Student: Which surface of the Vibrio ishigakensis D-alanyl-D-alanine carboxypeptidase does this minibinder cover?

Target: MDGGKTGYTENAGFSLVSSAVKGKMRLISVVMGTAGSQIRVNESRQLLNYGFRFFETLQVATKDEVIYEADVWQGNRDSVAVALEQDLFLTVPRTQAASLEQELELEPNLKAPIAKGQTIGKVIWSVDGREVKSSEVKSASDVEAGSLFKRLKDAFLLWLSVVLADIGRLFSGAS

Starting binder: MSKSYIVEIEIYEDDDDEEWVILNLTINDDDDEKTYVLQGKYDDLIKPLKNDDDDEDEILLNLAQDFVDSVEEQ

Predicted complex (target, then binder):
């Protein structure tokens, strides 16, 4: 482990497990037990109140909240609700809260069957162009395979959409 | 045993050589899991916690505890 150190400091449920350096990034893992708020290494409550006074906490995700309806091919339904997987709160400087951005990245061309809770993509939250967190998103429901006719129709339409996209890129590339 | 707390801390430099700190706090309370993420500049989060005899590991543990305390006070 280059540039990192491994140590163990136990403070009634708090431990420093490891640290590592990767290029411009340092990754530090701290494992805390169930005693959470009872243990202090030193007294810094005044600094906590100062530091967080200039920050704003935003709930950006609620577990099971549906945020999108995604198209599904070859299913007994043509779409599925996309749900968030976790409750997520972001604490950022108040001056940067308005620059919070959310980007949904879904797997392309979702095909049945799809199970409830199946990961079908991810959401990325960024502040001022910097990614702060990403989280998987899941299907809110089951989508069963459709009838044979439906599956054949959808397979043809999907193939056609790919062909038309290729033709479009050809013309765009010529420009 | 009702709650567990896990904090991960990332420190990195951006393209302008500014250091940033990201804390990921996961709290599990029975069947309820919540994730809290704190992002801020190193100068805003770490430097105010430094004392003459503190090393970085102690500062990071105190920051993690302070974040947990901040979340628990809500």
């Amino acid at each position: 482990m280059d540039g990192g150190k491994t140590g163990y400091t136990e403070n009634a449920g708090f431990s420093l497990v490891s640290s590592a350096v990767k290029g411009k990034m340092r990754l530090i893992s701290v494992v805390m037990g169930t005693a959470g708020s009872q243990i202090r290494v030193n007294e810094s409550r005044q600094l906590l109140n100062y530091g967080f006074r200039f920050f704003e906490t935003l709930q950006v995700a609620t577990k099971d909240e549906v945020i999108y309806e995604a198209d599904v091919w070859q299913g007994n339904r043509d779409s599925v609700a996309v749900a968030l997987e976790q409750d997520l709160f972001l604490t950022v400087p108040r001056t940067q809260a308005a620059s919070l951005e959310q980007e949904l990245e879904l797997e392309p061309n979702l095909k049945a069957p799809i199970a409830k809770g199946q990961t079908i993509g991810k959401v990325i939250w960024s502040v001022d162009g910097r990614e702060v967190k990403s989280s998987e998103v899941k299907s809110a429901s089951d989508v069963e395979a459709g009838s044979l006719f439906k599956r054949l129709k959808d397979a043809f339409l999907l193939w056609l959409s790919v062909v038309l996209a290729d033709i479009g890129r050809l013309f765009s590339g010529a420009s | 045993m009702s709650k567990s707390y896990i904090v991960e801390i990332e420190i990195y430099e951006d393209d302008d050589d500014e250091e940033w700190v990201i804390l990921n706090l996961t709290i599990n309370d029975d069947d309820d899991e919540k994730t809290y993420v704190l992002q801020g500049k190193y100068d805003d989060l770490i430097k105010p916690l430094k004392n003459d005899d503190d090393d970085e590991d102690e500062i990071l543990l105190n920051l993690a505890q302070d974040f947990v305390d901040s979340v628990e006070e809500q």

Tutor: Binder strand 1 pairs with the target's K24 to M32 stretch, strand 3 pairs with target D87 to T91, and two helices lie around target L48, F52 and F55. These structures and binding outcomes are model predictions, so experiments might show something different.

Student: The first trial changes the binder from D to A at position 14 and E to Q at position 56. What happens?

Tutor: D14, on strand 1, grazes target K24, while E56, on helix 2, forms a salt bridge with target R26. Computed binding goes down, and the starting design remains the reference. The variant cannot be placed reliably, but glutamine's lack of charge may contribute.

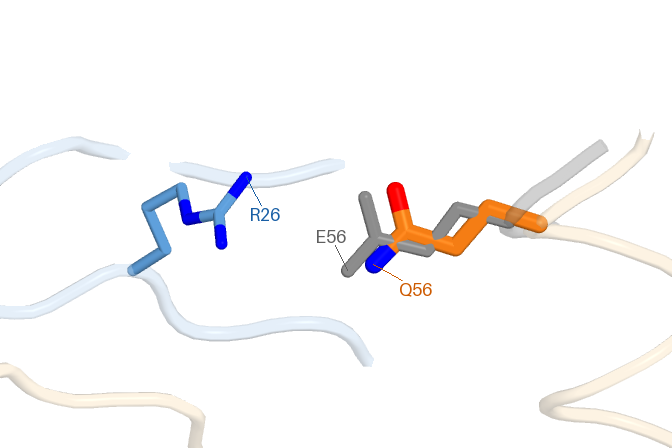
E to Q at position 56 beside target R26, with old side chains gray, new ones orange and target residues blue. The close-ups each come from a single predicted structure, whose polar contacts are dashed; the text counts only contacts that most of the models share.

Student: What about E to R at position 13 with E to D at position 56?

Tutor: E13 rests against target K24 and shares a backbone hydrogen bond with it; E56 pairs with target R26. The predicted loss is large, with no dependable pose. Arginine might repel the lysine, and aspartate may be too short for the bridge.

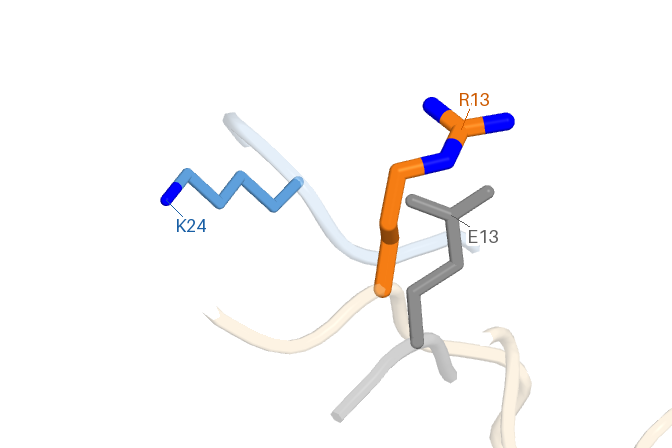
E to R at position 13 near target K24.

Student: And Y to F at position 12 with L to I at position 45?

Tutor: Y12, on strand 1, contacts target M25, and L45, on helix 1, contacts target F55. This pair underperforms in silico. Its placement is uncertain, though the missing hydroxyl or altered branching could matter.

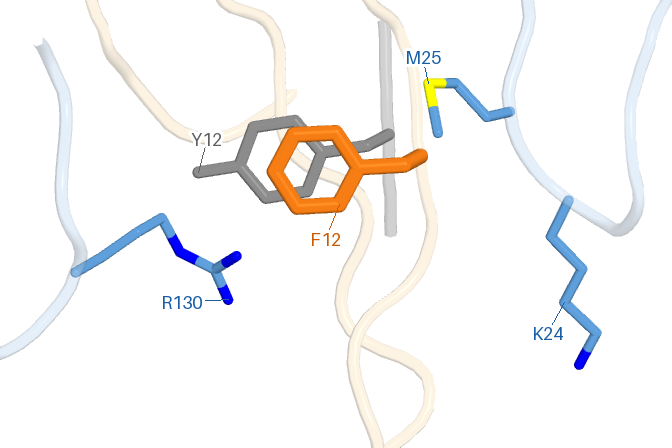
Y to F at position 12 among target K24, M25 and R130.

Student: Next comes E to S at position 10 with E to L at position 33.

Tutor: E10 lies against target L27, and E33, on strand 3, just brushes target D87. The combination is predicted to be deleterious. No clear pose emerges; perhaps serine covers the leucine less well.

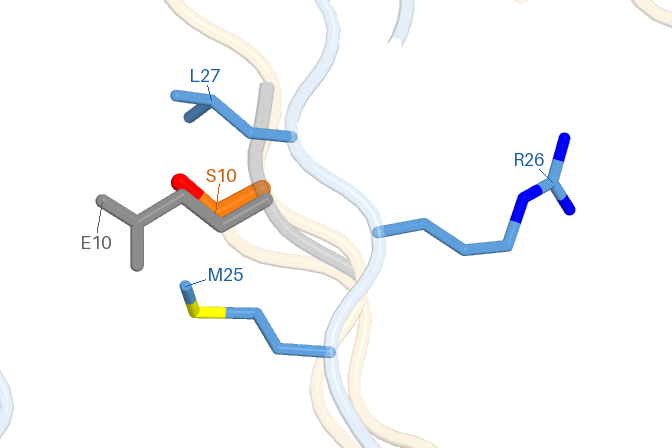
E to S at position 10, overlaid on the earlier pose, with target M25, R26 and L27.

Student: How about E to W at position 58 and L to F at position 61?

Tutor: On helix 2, E58 touches target V41 and L61 touches target V30. Computed binding drops sharply. The arrangement is unresolved, but two larger rings could crowd this face.

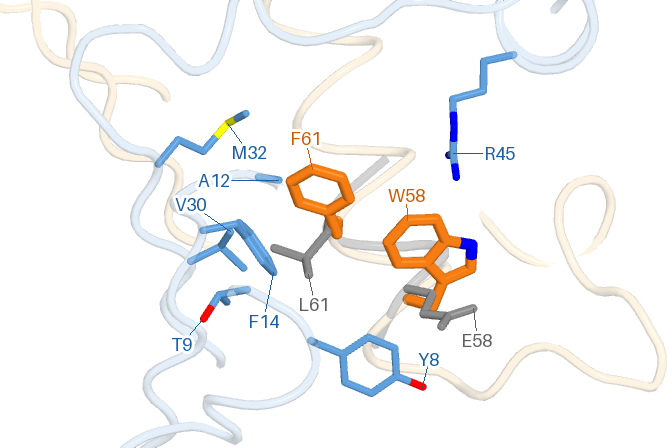
E to W at position 58 and L to F at position 61, near target F14, V30 and M32.

Student: Suppose K to L at position 34 accompanies E to D at position 56?

Tutor: Both original residues form salt bridges, K34 with target D87 and E56 with target R26. The pair is predicted to destabilize the complex greatly. Without a trustworthy pose, I can only suspect that both bridges suffer.

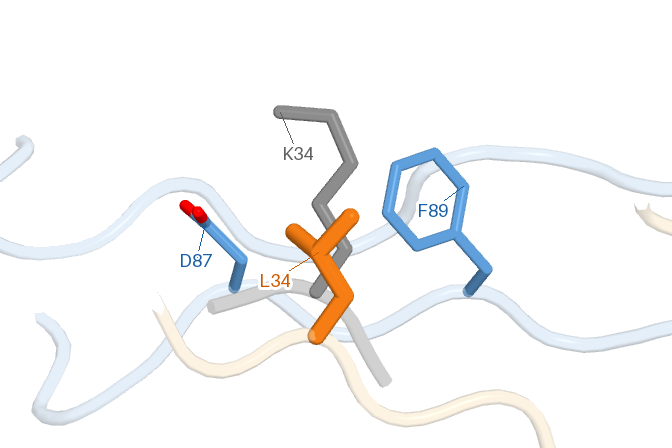
K to L at position 34 beside target D87 and F89.

Student: What of Y to T at position 12 and L to N at position 38?

Tutor: Y12 meets target M25, while L38, on strand 3, nestles among target F52, F55 and T91. The result is a predicted loss, with no settled geometry. Polar asparagine probably suits that greasy patch poorly, and position 12 may prefer tyrosine.

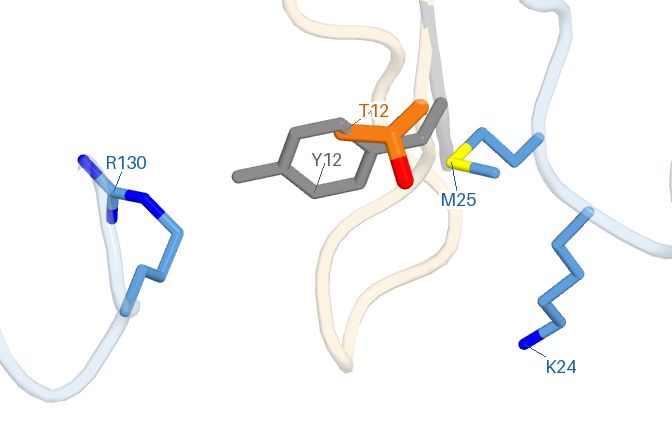
Y to T at position 12, overlaid on the earlier pose, with target K24, M25 and R130.

Student: And M to N at position 1 with E to Y at position 56?

Tutor: The binder's terminal M1 has no lasting contact; E56 bridges to target R26. This variant underperforms badly in silico and has no reliable placement. Glutamate's combination of charge and reach may matter, although every replacement came with a second substitution.

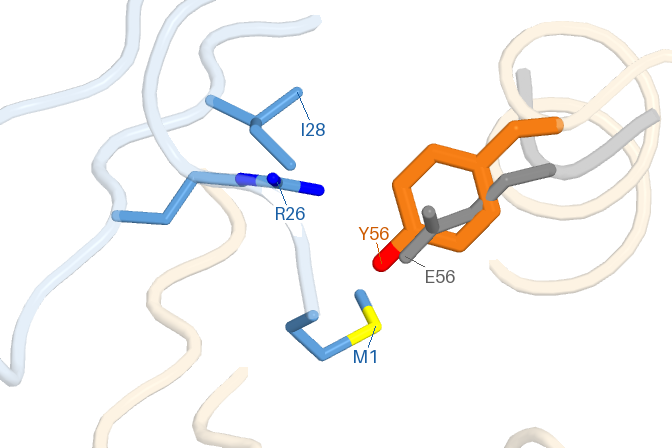
E to Y at position 56 near target R26 and I28.

Student: Then G to F at position 40 with E to W at position 58?

Tutor: G40, on strand 3, skims target F55, and E58 contacts target V41. Computed binding falls. The pose is again uncertain, and excess bulk at either position is a possible cause.

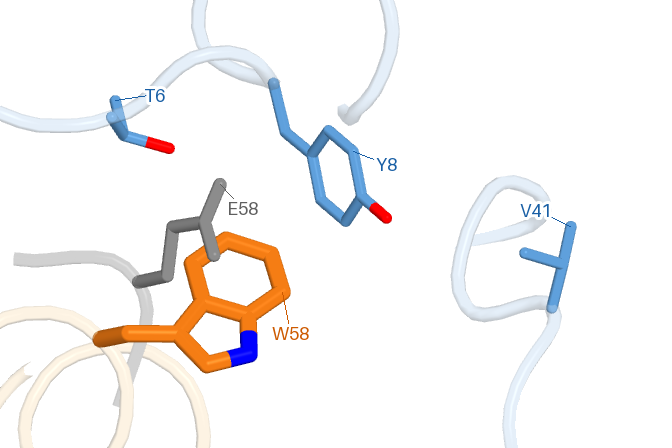
E to W at position 58 among target T6, Y8 and V41.

Student: What about Y to H at position 36 and Q to Y at position 39?

Tutor: Both sit on strand 3. Y36 leans on target F89; Q39 touches target V132 and makes a backbone hydrogen bond with target T91. The predicted gain is large, making this the new reference. H36 and Y39 keep those contacts, and Y39 also reaches target V92 and V127. Its ring plausibly fills a hydrophobic patch, though neither substitution is isolated. Elsewhere, binder F67 gains contact with target T91, while binder K34 loses its salt bridge.

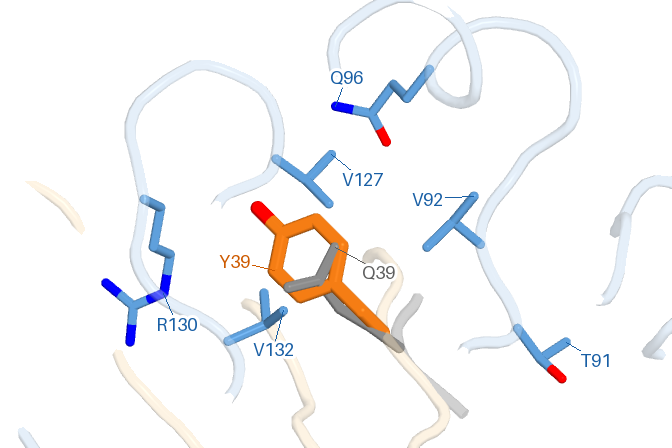
Q to Y at position 39 among target T91, V92, V127 and V132.

Student: From there, what do E to Y at position 13 and A to W at position 64 do?

Tutor: E13 now only grazes target K24, and A64, on helix 2, touches target F14. Together they are predicted to be strongly deleterious. No firm pose results, but tryptophan may not fit where alanine does.

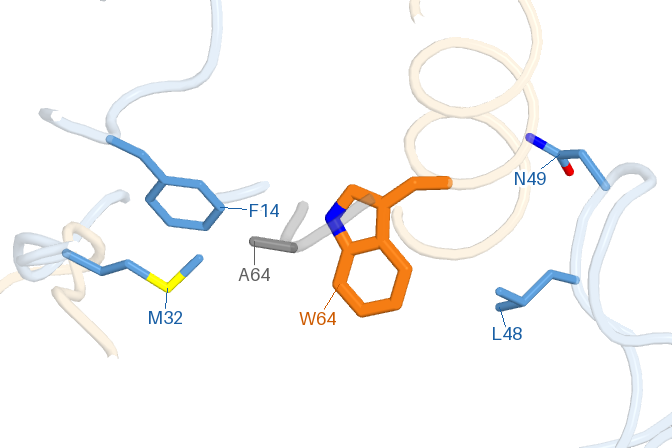
A to W at position 64, overlaid on the earlier pose, with target F14, M32, L48 and N49.

Student: And V to A at position 7 with I to V at position 11?

Tutor: These strand 1 residues make backbone hydrogen bonds, V7 with target V30 and I11 with target R26. The variant outperforms the reference in silico and replaces it. Both bonds persist, and binder K34 regains its bridge to target D87, while binder I22 and Q65 each lose a contact. These shifts do not clearly explain the gain.

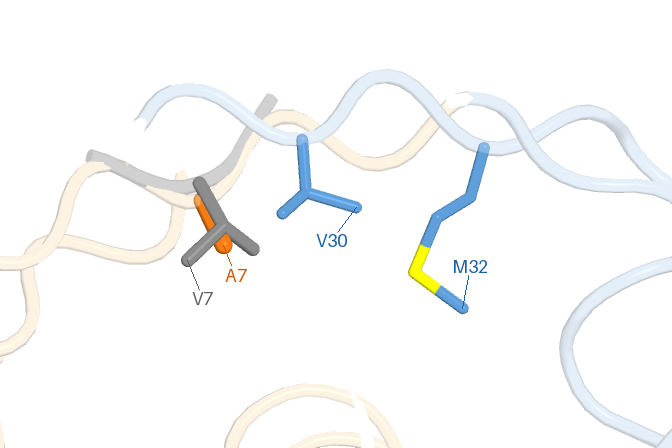
V to A at position 7 beside target V30 and M32.

Student: What about V to I at position 11 with D to N at position 66?

Tutor: V11 bonds to the backbone of target R26, and D66, on helix 2, touches target L48. The pair is predicted to be neutral, so the reference stands. I11 keeps the bond, and N66 adds contact with target F52. Either both changes matter little or they offset each other.

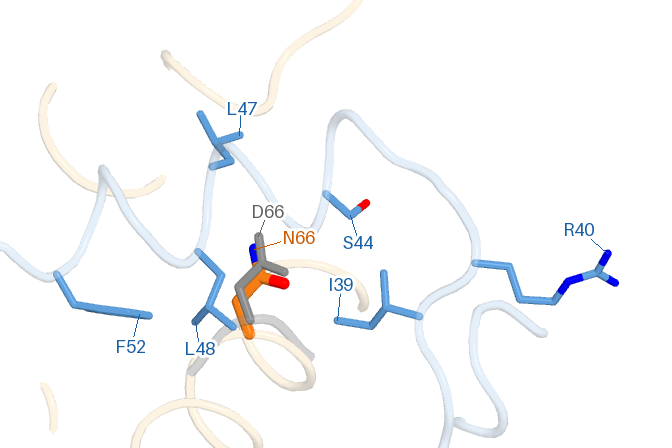
D to N at position 66 near target S44, L48 and F52.

Student: And D to A at position 66 with S to F at position 70?

Tutor: D66 meets target L48, and S70, one helical turn along, meets target F52. Computed binding goes up, and both substitutions carry forward. A66 and F70 keep the same partners. Nonpolar side chains probably suit this leucine and phenylalanine surface better, though the credit cannot be divided.

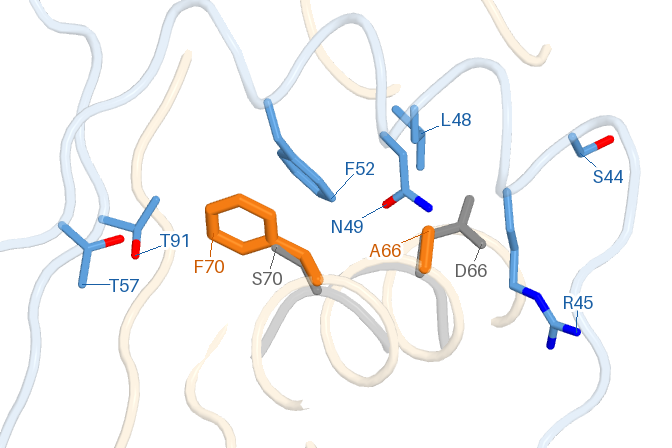
D to A at position 66 and S to F at position 70, near target L48 and F52.

Student: How about S to T at position 2 and Y to F at position 42?

Tutor: S2, in a loop, brushes target T34; Y42, on helix 1, has no persistent target contact. Computed binding is essentially unchanged, and the reference stays. Neither new residue engages the target steadily, which likely explains why.

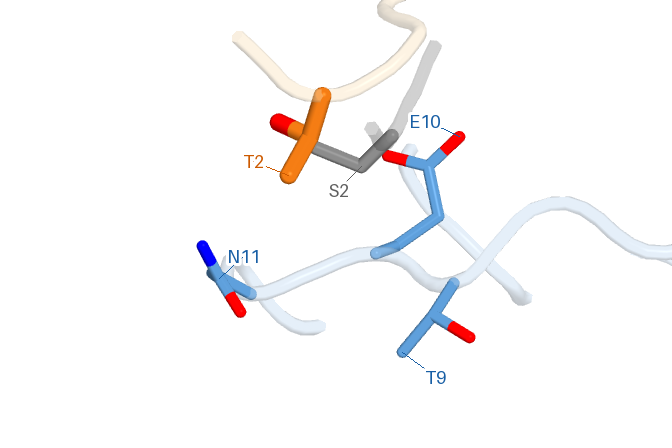
S to T at position 2, with the old binder overlaid on the new pose, near target T9, E10 and N11.

Student: Which design is best overall?

Tutor: The one carrying A7, V11, H36, Y39, A66 and F70, which far outperforms the start in silico and has a confidently predicted interface.

Final binder: MSKSYIAEIEVYEDDDDEEWVILNLTINDDDDEKTHVLYGKYDDLIKPLKNDDDDEDEILLNLAQAFVDFVEEQ

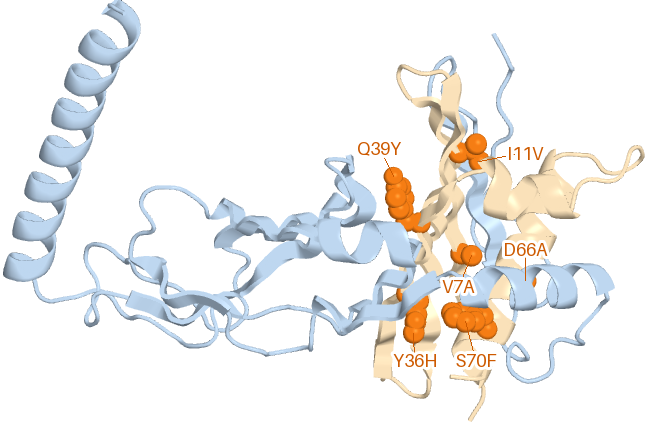
The final complex, with the target pale blue, the binder pale orange and side chains differing from the start as orange spheres.

Student: So what does this target want from a binder?

Tutor: The predictions favor backbone pairing through binder positions 35, 37 and 39 along target D87 to T91, with an aromatic side chain at 39 against target V92, V127 and V132. They favor nonpolar residues over target L48, F52 and F55, supplied by binder L38, L45, L49, A66, F67 and F70. Complementary charges flank these, including binder K34 with target D87 and binder D69 with target R45.

They disfavor a polar residue at binder position 38, large rings at 58, 61 or 64, and replacing binder Y12, E13 or E56, although E56's bridge is absent from the final model. Since all substitutions came in pairs, each single-position preference remains an inference.